# Nanobody substitutions against an ArsR-type protein

The target is an HTH arsR-type domain-containing protein from Verrucomicrobiota.

Target sequence: MSQKQSPAALEKIARSFRALSEPTRLMLLQELKAGPMSVNELVEISGLSQANISKQLAVLRDEGFLDREQRGTAAIYSIGDPMVMELCKLMCEGMNRRAKERAIHFSI

Starting nanobody, numbered sequentially along the chain: QVQLVESGGGLVQAGGSLRLSCAASGSTSNIIRRGWYRQAPGKQRELVAAISREGEIYYADSVKGRFTLSRDNAKNTVYLQMNSLKPEDTAVYYCNVRTRQEYWGQGTQVTVSS

Folding the sequences together gives this model.
Amino acid sequence: MSQKQSPAALEKIARSFRALSEPTRLMLLQELKAGPMSVNELVEISGLSQANISKQLAVLRDEGFLDREQRGTAAIYSIGDPMVMELCKLMCEGMNRRAKERAIHFSI
Amino acid sequence: QVQLVESGGGLVQAGGSLRLSCAASGSTSNIIRRGWYRQAPGKQRELVAAISREGEIYYADSVKGRFTLSRDNAKNTVYLQMNSLKPEDTAVYYCNVRTRQEYWGQGTQVTVSS
Repeated sequence: MSQKQSPAALEKIARSFRALSEPTRLMLLQELKAGPMSVNELVEISGLSQANISKQLAVLRDEGFLDREQRGTAAIYSIGDPMVMELCKLMCEGMNRRAKERAIHFSI
Repeated sequence: QVQLVESGGGLVQAGGSLRLSCAASGSTSNIIRRGWYRQAPGKQRELVAAISREGEIYYADSVKGRFTLSRDNAKNTVYLQMNSLKPEDTAVYYCNVRTRQEYWGQGTQVTVSS
């Protein structure tokens, strides 16, 4: 990057990363990677309350990571910006690489 | 425990049709959704079609209008009718069942020649 970001731009970027810094929201992304799901399906899969699931889905949608569509009485969520899955993939790859490096050092 | 038995794959010419079936057995009362995914060589597994417990059906855009998912609850079976097949539909097709756990069939090859 040849240009520094303004403080206001950095706050917007940080807000998007904060949306990804919650285990429940990561679980929701993981489930939705496999295709669209209703709120009721996500509640049943997770065992968490509908209020909790709905709140977490809204945080992700507000950042553009999910799309929401009403179909009859069901609210259907899907991955909105596919870049969110690429970001998560990169993070997991880095974490896996570092874990392998530490294991090698301990195994002598 | 849910066991899945897939059938119906094979070789077909472009424009042809195939019908896949997936029978589920075991602890099937807690099924949340079921459907089909596919994986072509060198590509990631992708949703083809799925049906919720309430009967809501979702299709991938690439198959919408050509593929039809249906179910027979008495037989615990879902069917994927694949019409107007194209070479790009060539893949291994996997039956999927979601409870609080996820179950996959062993896969069935579908090959569409031009």

Every structure and effect described here comes from a structural model and has not been verified by experiment.

## The CDR loops and the target's helices

In CDR2 of the starting design, our first parent sequence, Ser52 only grazes target Glu41. Does S52Y make the binder less effective?

Result: Yes, it is predicted to be far less effective. No reliable binding arrangement emerges, perhaps because an aromatic ring is too bulky here.

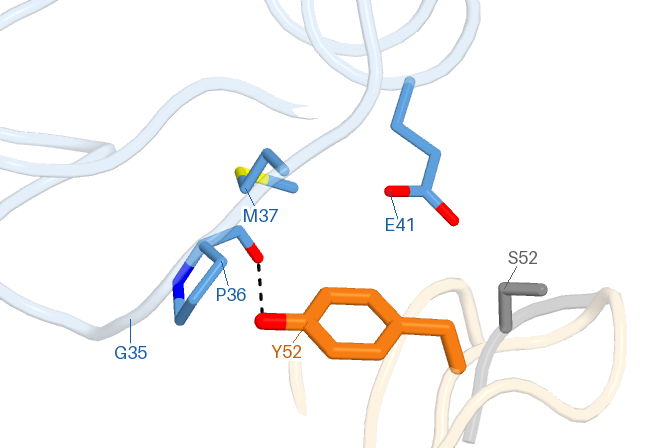
S52Y near target Pro36, Met37 and Glu41, with the old side chain gray, the new one orange and target residues blue. The close-ups each come from a single predicted structure, whose polar contacts are dashed; the text goes by what most predictions agree on, which may be fewer bonds.

The binder's Ile32, in CDR1, rests against target Glu41, Glu44 and Ile45. Its Arg98, in CDR3, forms a salt bridge with target Glu31 and also meets Ile45. Do I32G and R98F together affect binding?

Result: They seem to: predicted binding weakens greatly, and the binder's placement becomes uncertain. A hydrophobic side chain and a charge pair disappear together, so we cannot apportion the blame.

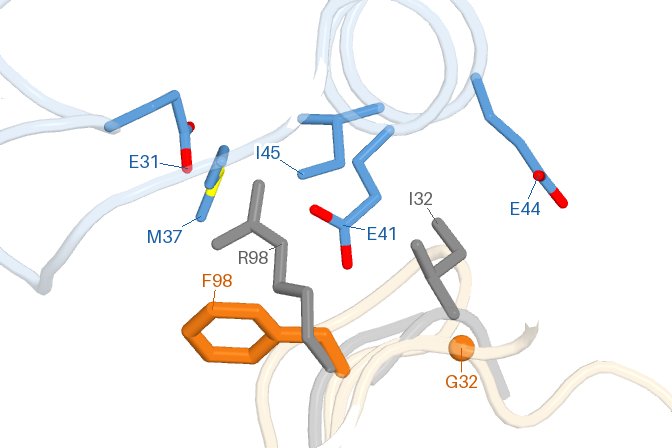
I32G and R98F, laid onto the parent's pose, near target Glu31, Glu41, Glu44 and Ile45.

In CDR2, Ser52 brushes target Glu41 and Tyr58 lies against target Ile76. Any binding penalty from S52V with Y58S?

Result: Essentially none is predicted, and no bonus either, so the parent stays. Val52 fits against target Glu41, while Ser58 skims target Ala34, Gly35 and Pro36. The binder shifts, its Arg33 trading target Pro36 and Met37 for Glu31 and Ala34. Position 52 can apparently hold a small branched residue, at least in this pairing.

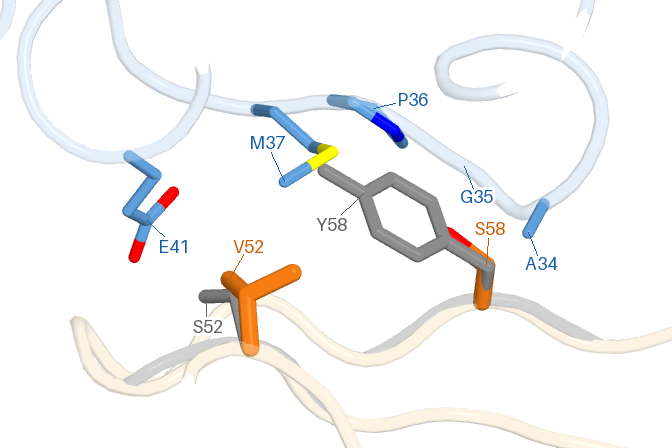
S52V and Y58S, with the parent laid onto the new pose, near target Ala34, Gly35, Pro36 and Glu41.

The binder's Ile32 sits on a target helix, against Glu41, Glu44 and Ile45. What verdict would you give I32Y?

Result: Unfavourable; predicted binding drops sharply, with no dependable pose. Tyrosine's long, polar-tipped ring probably suits this surface less well than a compact hydrocarbon does.

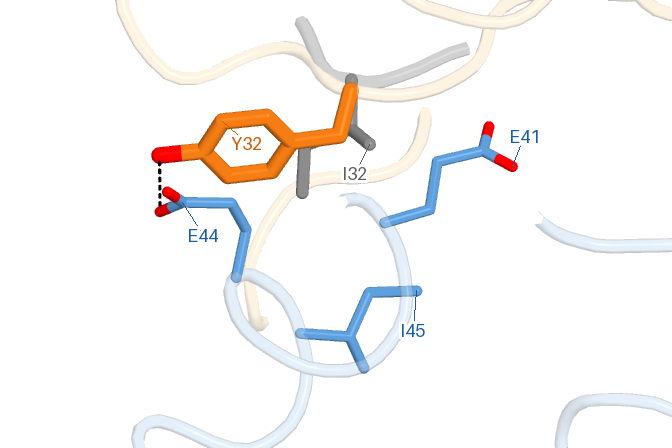
I32Y beside target Glu41, Glu44 and Ile45.

Arg33, in CDR1, hydrogen-bonds to the backbone of target Pro36 and leans on target Met37 and Glu41. Is binding better after R33G, or not?

Result: Not; it is predicted to be worse. Gly33 makes no lasting contact, and the binder moves. Its Ser52 and the backbone of its Arg53 gain hydrogen bonds to target Glu41, as does its Glu54 to target Ser38, but these apparently cannot replace arginine's reach and charge.

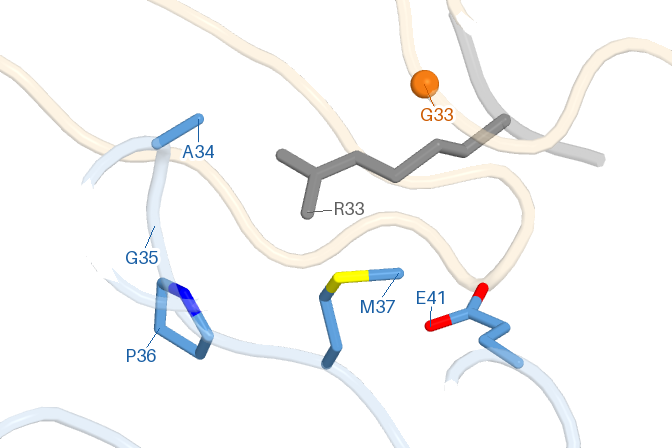
R33G near target Pro36, Met37 and Glu41.

Next along CDR1, Arg34 has no steady contact with the target. How would you characterise the outcome of R34M?

Result: Improved binding is predicted, and this candidate becomes the parent sequence. Met34 stays clear of the target too, although the binder's Glu56 now meets target Ile76. The contacts do not really explain the gain, which may come indirectly from how the loops sit.

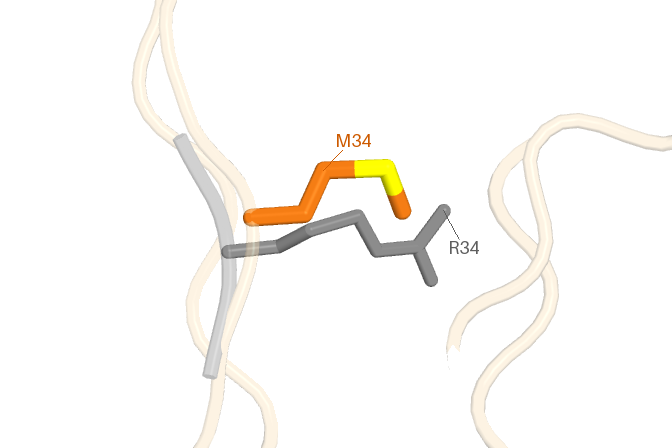
R34M, with no target residue close enough to be drawn.

## CDR2 and its neighbours

With Met34 in place, the binder's Ser52 still just grazes target Glu41. Does S52Y make this parent less effective?

Result: Yes, far less effective in the prediction, again without a trustworthy pose. The same result in both backgrounds points to limited room at position 52.

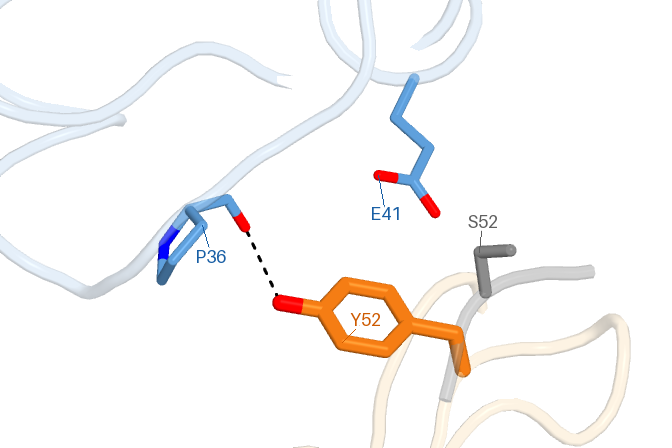
S52Y near target Pro36 and Glu41.

The binder's Tyr58 now lightly touches target Pro36, while Arg100, in CDR3, skims target Glu44, Ile45, Ser46 and Gly47. Do Y58M and R100P together affect binding?

Result: They seem to: modelled binding weakens. Met58 nestles against target Pro36, Met37 and Ile76, and the binder's framework Leu47 gains a backbone hydrogen bond to target Ala34. However, Pro100 only brushes target Ile45, and the binder's Glu56 loses both Ile76 and a salt bridge to target Arg71. The losses may outweigh the gains, though neither substitution is tested alone.

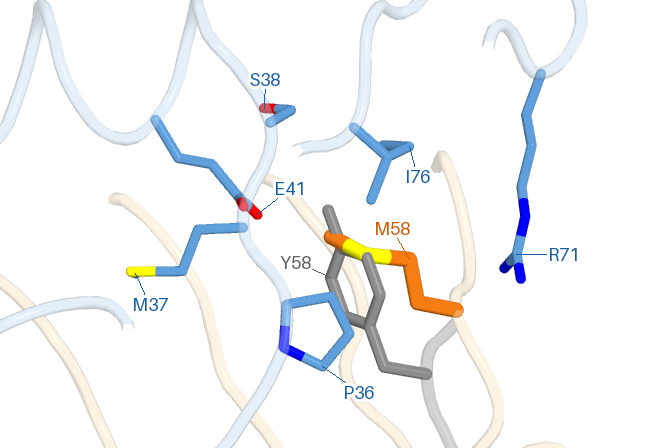
Y58M near target Pro36, Met37, Arg71 and Ile76.

The binder's Ile32 still lies against target Glu41, Glu44 and Ile45. Any binding penalty from I32F?

Result: Yes, a penalty is predicted. Phe32 keeps target Glu44 and Ile45 but loses Glu41, while the binder's Glu54 gains a hydrogen bond to target Ser38. Phenylalanine fares less badly than tyrosine did, yet hydrophobicity alone seems insufficient; shape probably matters too.

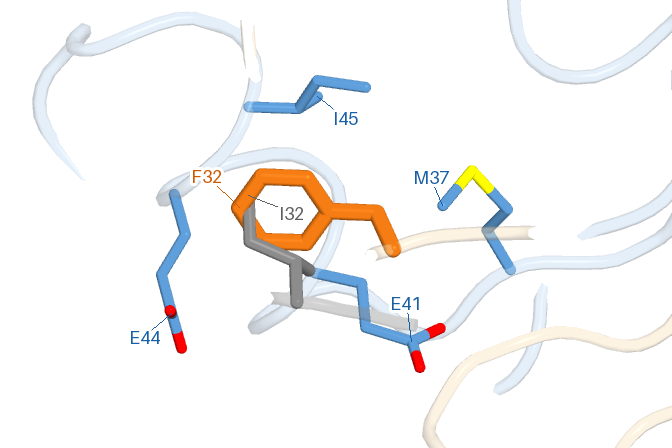
I32F beside target Glu41, Glu44 and Ile45.

The binder's Tyr58 brushes target Pro36, and its Arg98 pairs with target Glu31 while resting on Ile45. What verdict would you give Y58H with R98K?

Result: Neutral; predicted binding is about flat, and neither is kept. His58 settles against target Ala34 and Gly35. Lys98 reproduces arginine's contacts, as we might expect of another long, positive side chain.

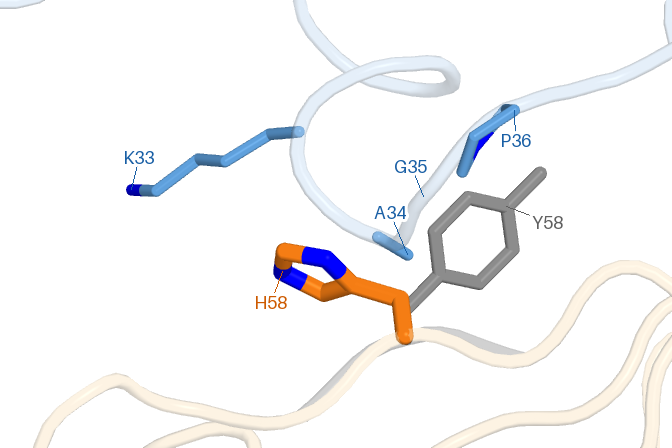
Y58H, with the parent laid onto the new pose, near target Ala34, Gly35 and Pro36.

## Around the target's glutamates

The binder's Ile32 covers target Glu41, Glu44 and Ile45, and its Ser52 sits at the edge of Glu41. Is binding better after I32L with S52Y, or not?

Result: Not; it is predicted to be much worse, and the binder finds no convincing placement. Tyr52 alone does as much, so we learn little about leucine.

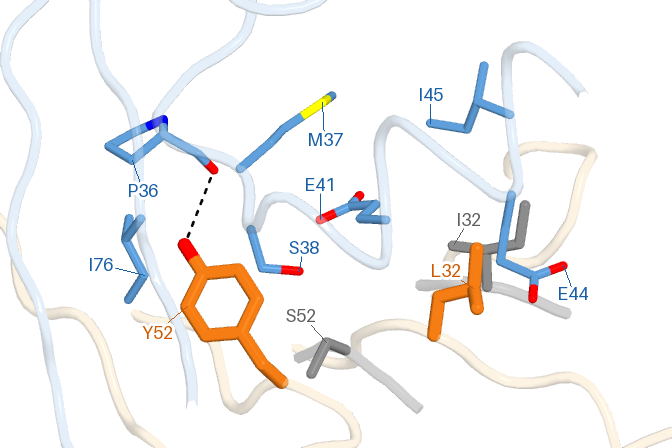
I32L and S52Y near target Pro36, Glu41, Glu44 and Ile45.

Arg53, in CDR2, forms a salt bridge with target Glu44, and the binder's Arg98 contacts target Glu31 and Ile45. How would you characterise the outcome of R53K with R98L?

Result: Severely impaired binding is predicted, with no reliable pose. Lysine keeps the charge at 53 but changes its geometry, while leucine removes the charge at 98. Either could be responsible.

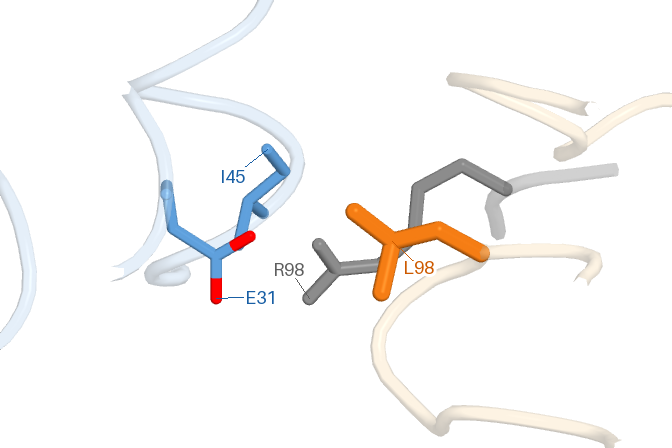
R98L near target Glu31 and Ile45.

In this parent, the binder's Arg33 only grazes target Met37, and its Tyr58 only grazes target Pro36. Do R33S and Y58F make the binder less effective?

Result: Yes, less effective, according to the prediction. Ser33 makes no steady contact and Phe58 lies against target Gly35. The binder's Glu54, Arg98 and Arg100 gain hydrogen bonds, without making up the difference. The earlier R33G result makes arginine's loss the likelier cause, though it is not isolated here.

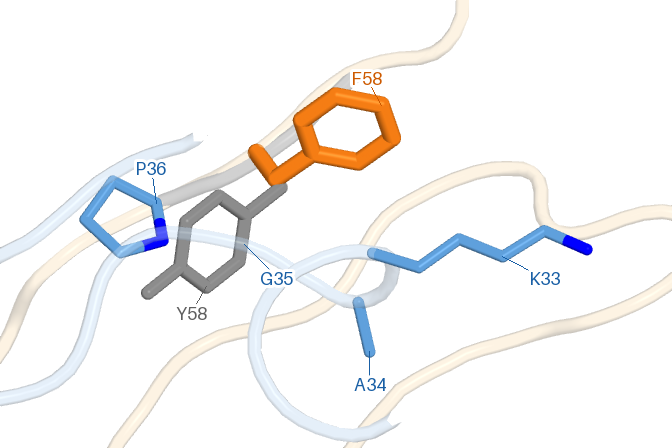
Y58F, with the parent laid onto the new pose, near target Ala34, Gly35 and Pro36.

Glu56, in CDR2, forms a salt bridge with target Arg71 and touches Ile76, both on strands. The binder's Arg98 pairs with target Glu31 and meets Ile45. Do E56P and R98S together affect binding?

Result: They seem to: predicted binding improves, and this candidate becomes the parent sequence. Pro56 fits against target Pro36 and Arg71, Ser98 just reaches target Ile45, and the binder's Glu54 hydrogen-bonds to target Ser38. Proline may steady CDR2, and the binder's Arg33 now pairs with target Glu31, perhaps standing in for Arg98. The credit belongs to the pair of substitutions.

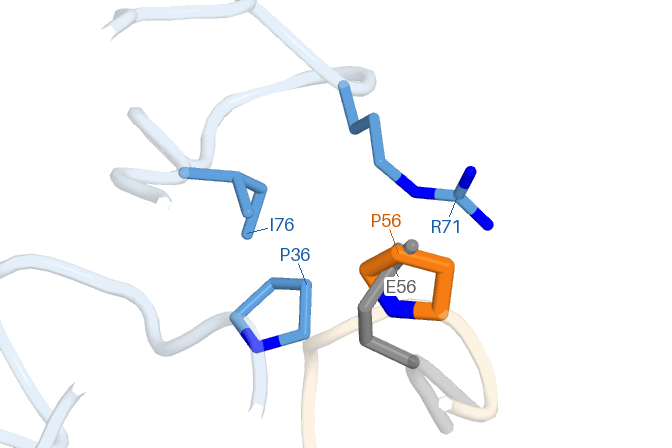
E56P, with the previous parent laid onto the new pose, near target Pro36, Arg71 and Ile76.

## The helical face and the adjoining loop

In the new parent, Ile32 keeps its place against target Glu41, Glu44 and Ile45. Any binding penalty from I32N?

Result: Yes, a large predicted penalty. Asn32 only skims those residues and target Met37. Although similar in size to isoleucine, it is polar, and probably a poor partner for target Ile45 and the hydrocarbon stems of the glutamates.

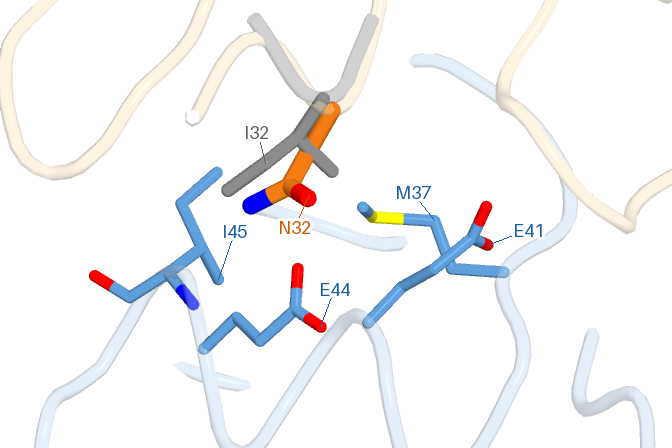
I32N near target Met37, Glu41, Glu44 and Ile45.

The binder's Arg33 now forms a salt bridge with target Glu31, hydrogen-bonds to its backbone and rests on Ala34. Its Ser98 brushes target Ile45. What verdict would you give R33G with S98A?

Result: Unfavourable; predicted binding falls steeply and the pose becomes uncertain. Neither position now offers target Glu31 a positive charge, which is a plausible cause, although Ala98 may contribute in its own way.

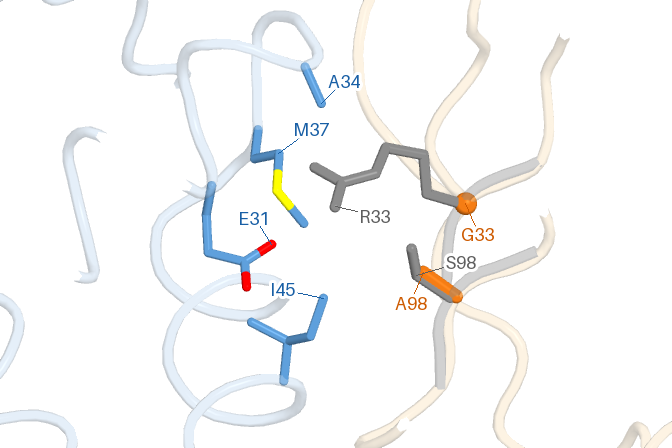
R33G and S98A, laid onto the parent's pose, near target Glu31, Ala34 and Ile45.

The binder's Ile32 contacts target Glu41, Glu44 and Ile45. Its Arg53 pairs with Glu44 and hydrogen-bonds through its backbone to Glu41. Is binding better after I32L with R53S, or not?

Result: Not; the prediction is worse. Leu32 loses target Glu41, as Phe32 did, and Ser53 keeps the backbone hydrogen bond but loses the salt bridge. Both losses could matter.

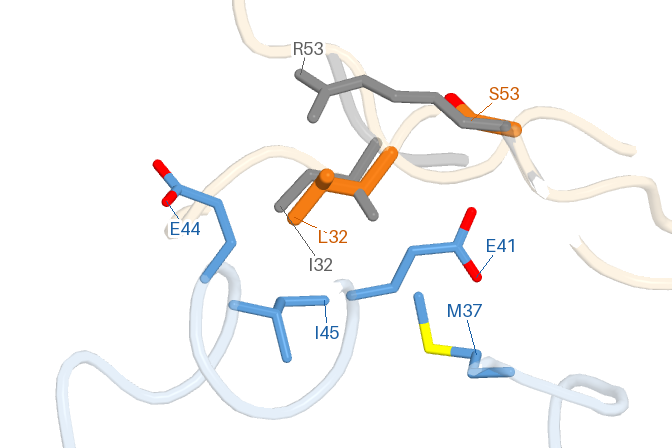
I32L and R53S beside target Glu41, Glu44 and Ile45.

The binder's Ser52 now hydrogen-bonds to target Glu41. How would you characterise the outcome of S52R?

Result: Greatly impaired binding is predicted, with no dependable pose. Arginine might look a natural partner for glutamate, but, like tyrosine, it is probably too large for this position.

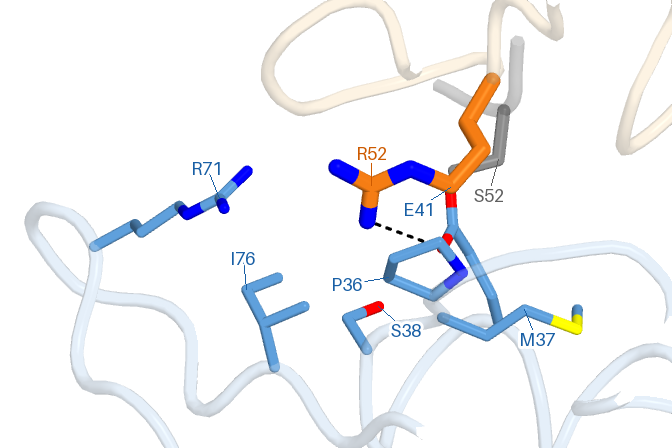
S52R near target Pro36, Ser38, Glu41 and Arg71.

## The whole interface

The best design carries R34M, E56P and R98S. It is predicted to bind far better than the starting nanobody, with moderate confidence in the modelled interface.

Its sequence: QVQLVESGGGLVQAGGSLRLSCAASGSTSNIIRMGWYRQAPGKQRELVAAISREGPIYYADSVKGRFTLSRDNAKNTVYLQMNSLKPEDTAVYYCNVSTRQEYWGQGTQVTVSS

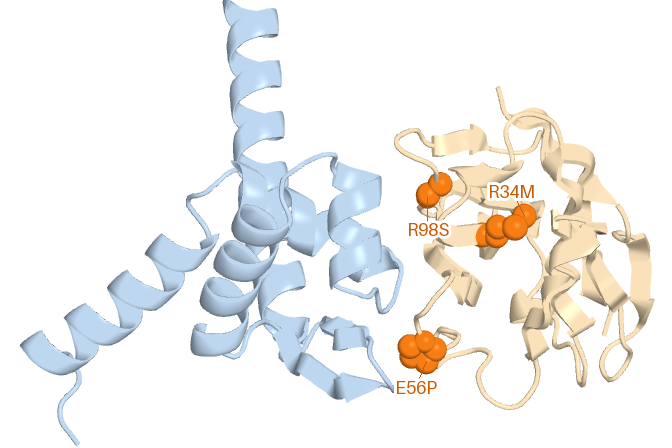
The final complex, with the target pale blue, the binder pale orange and the side chains that differ from the start as orange spheres.

On the target's acidic helical face, the predictions favor a compact, branched hydrophobic residue at binder position 32, against Glu41, Glu44 and Ile45. Isoleucine does best, while the aromatic and polar replacements lose ground. They also favor arginine at binder positions 33 and 53, opposite target Glu31 and Glu44, although position 53 is only changed alongside other substitutions.

Binder position 52 appears to need a small side chain, such as the serine that hydrogen-bonds to target Glu41. Nearby, the binder's Glu54 hydrogen-bonds to target Ser38 despite lying close to the like-charged Glu41. The binder's Pro56 and Tyr58 cover the target loop around Pro36, with position 58 tolerating some variety, and its Leu47 and Arg100 rest on target Ala34 and Ile45 respectively. Methionine is favored over arginine at binder position 34 without touching the target, and serine at 98 is favored in combination with Pro56.

The predictions argue against bulk at binder position 52, against shortening Arg33, and against leaving target Glu31 without a positive partner.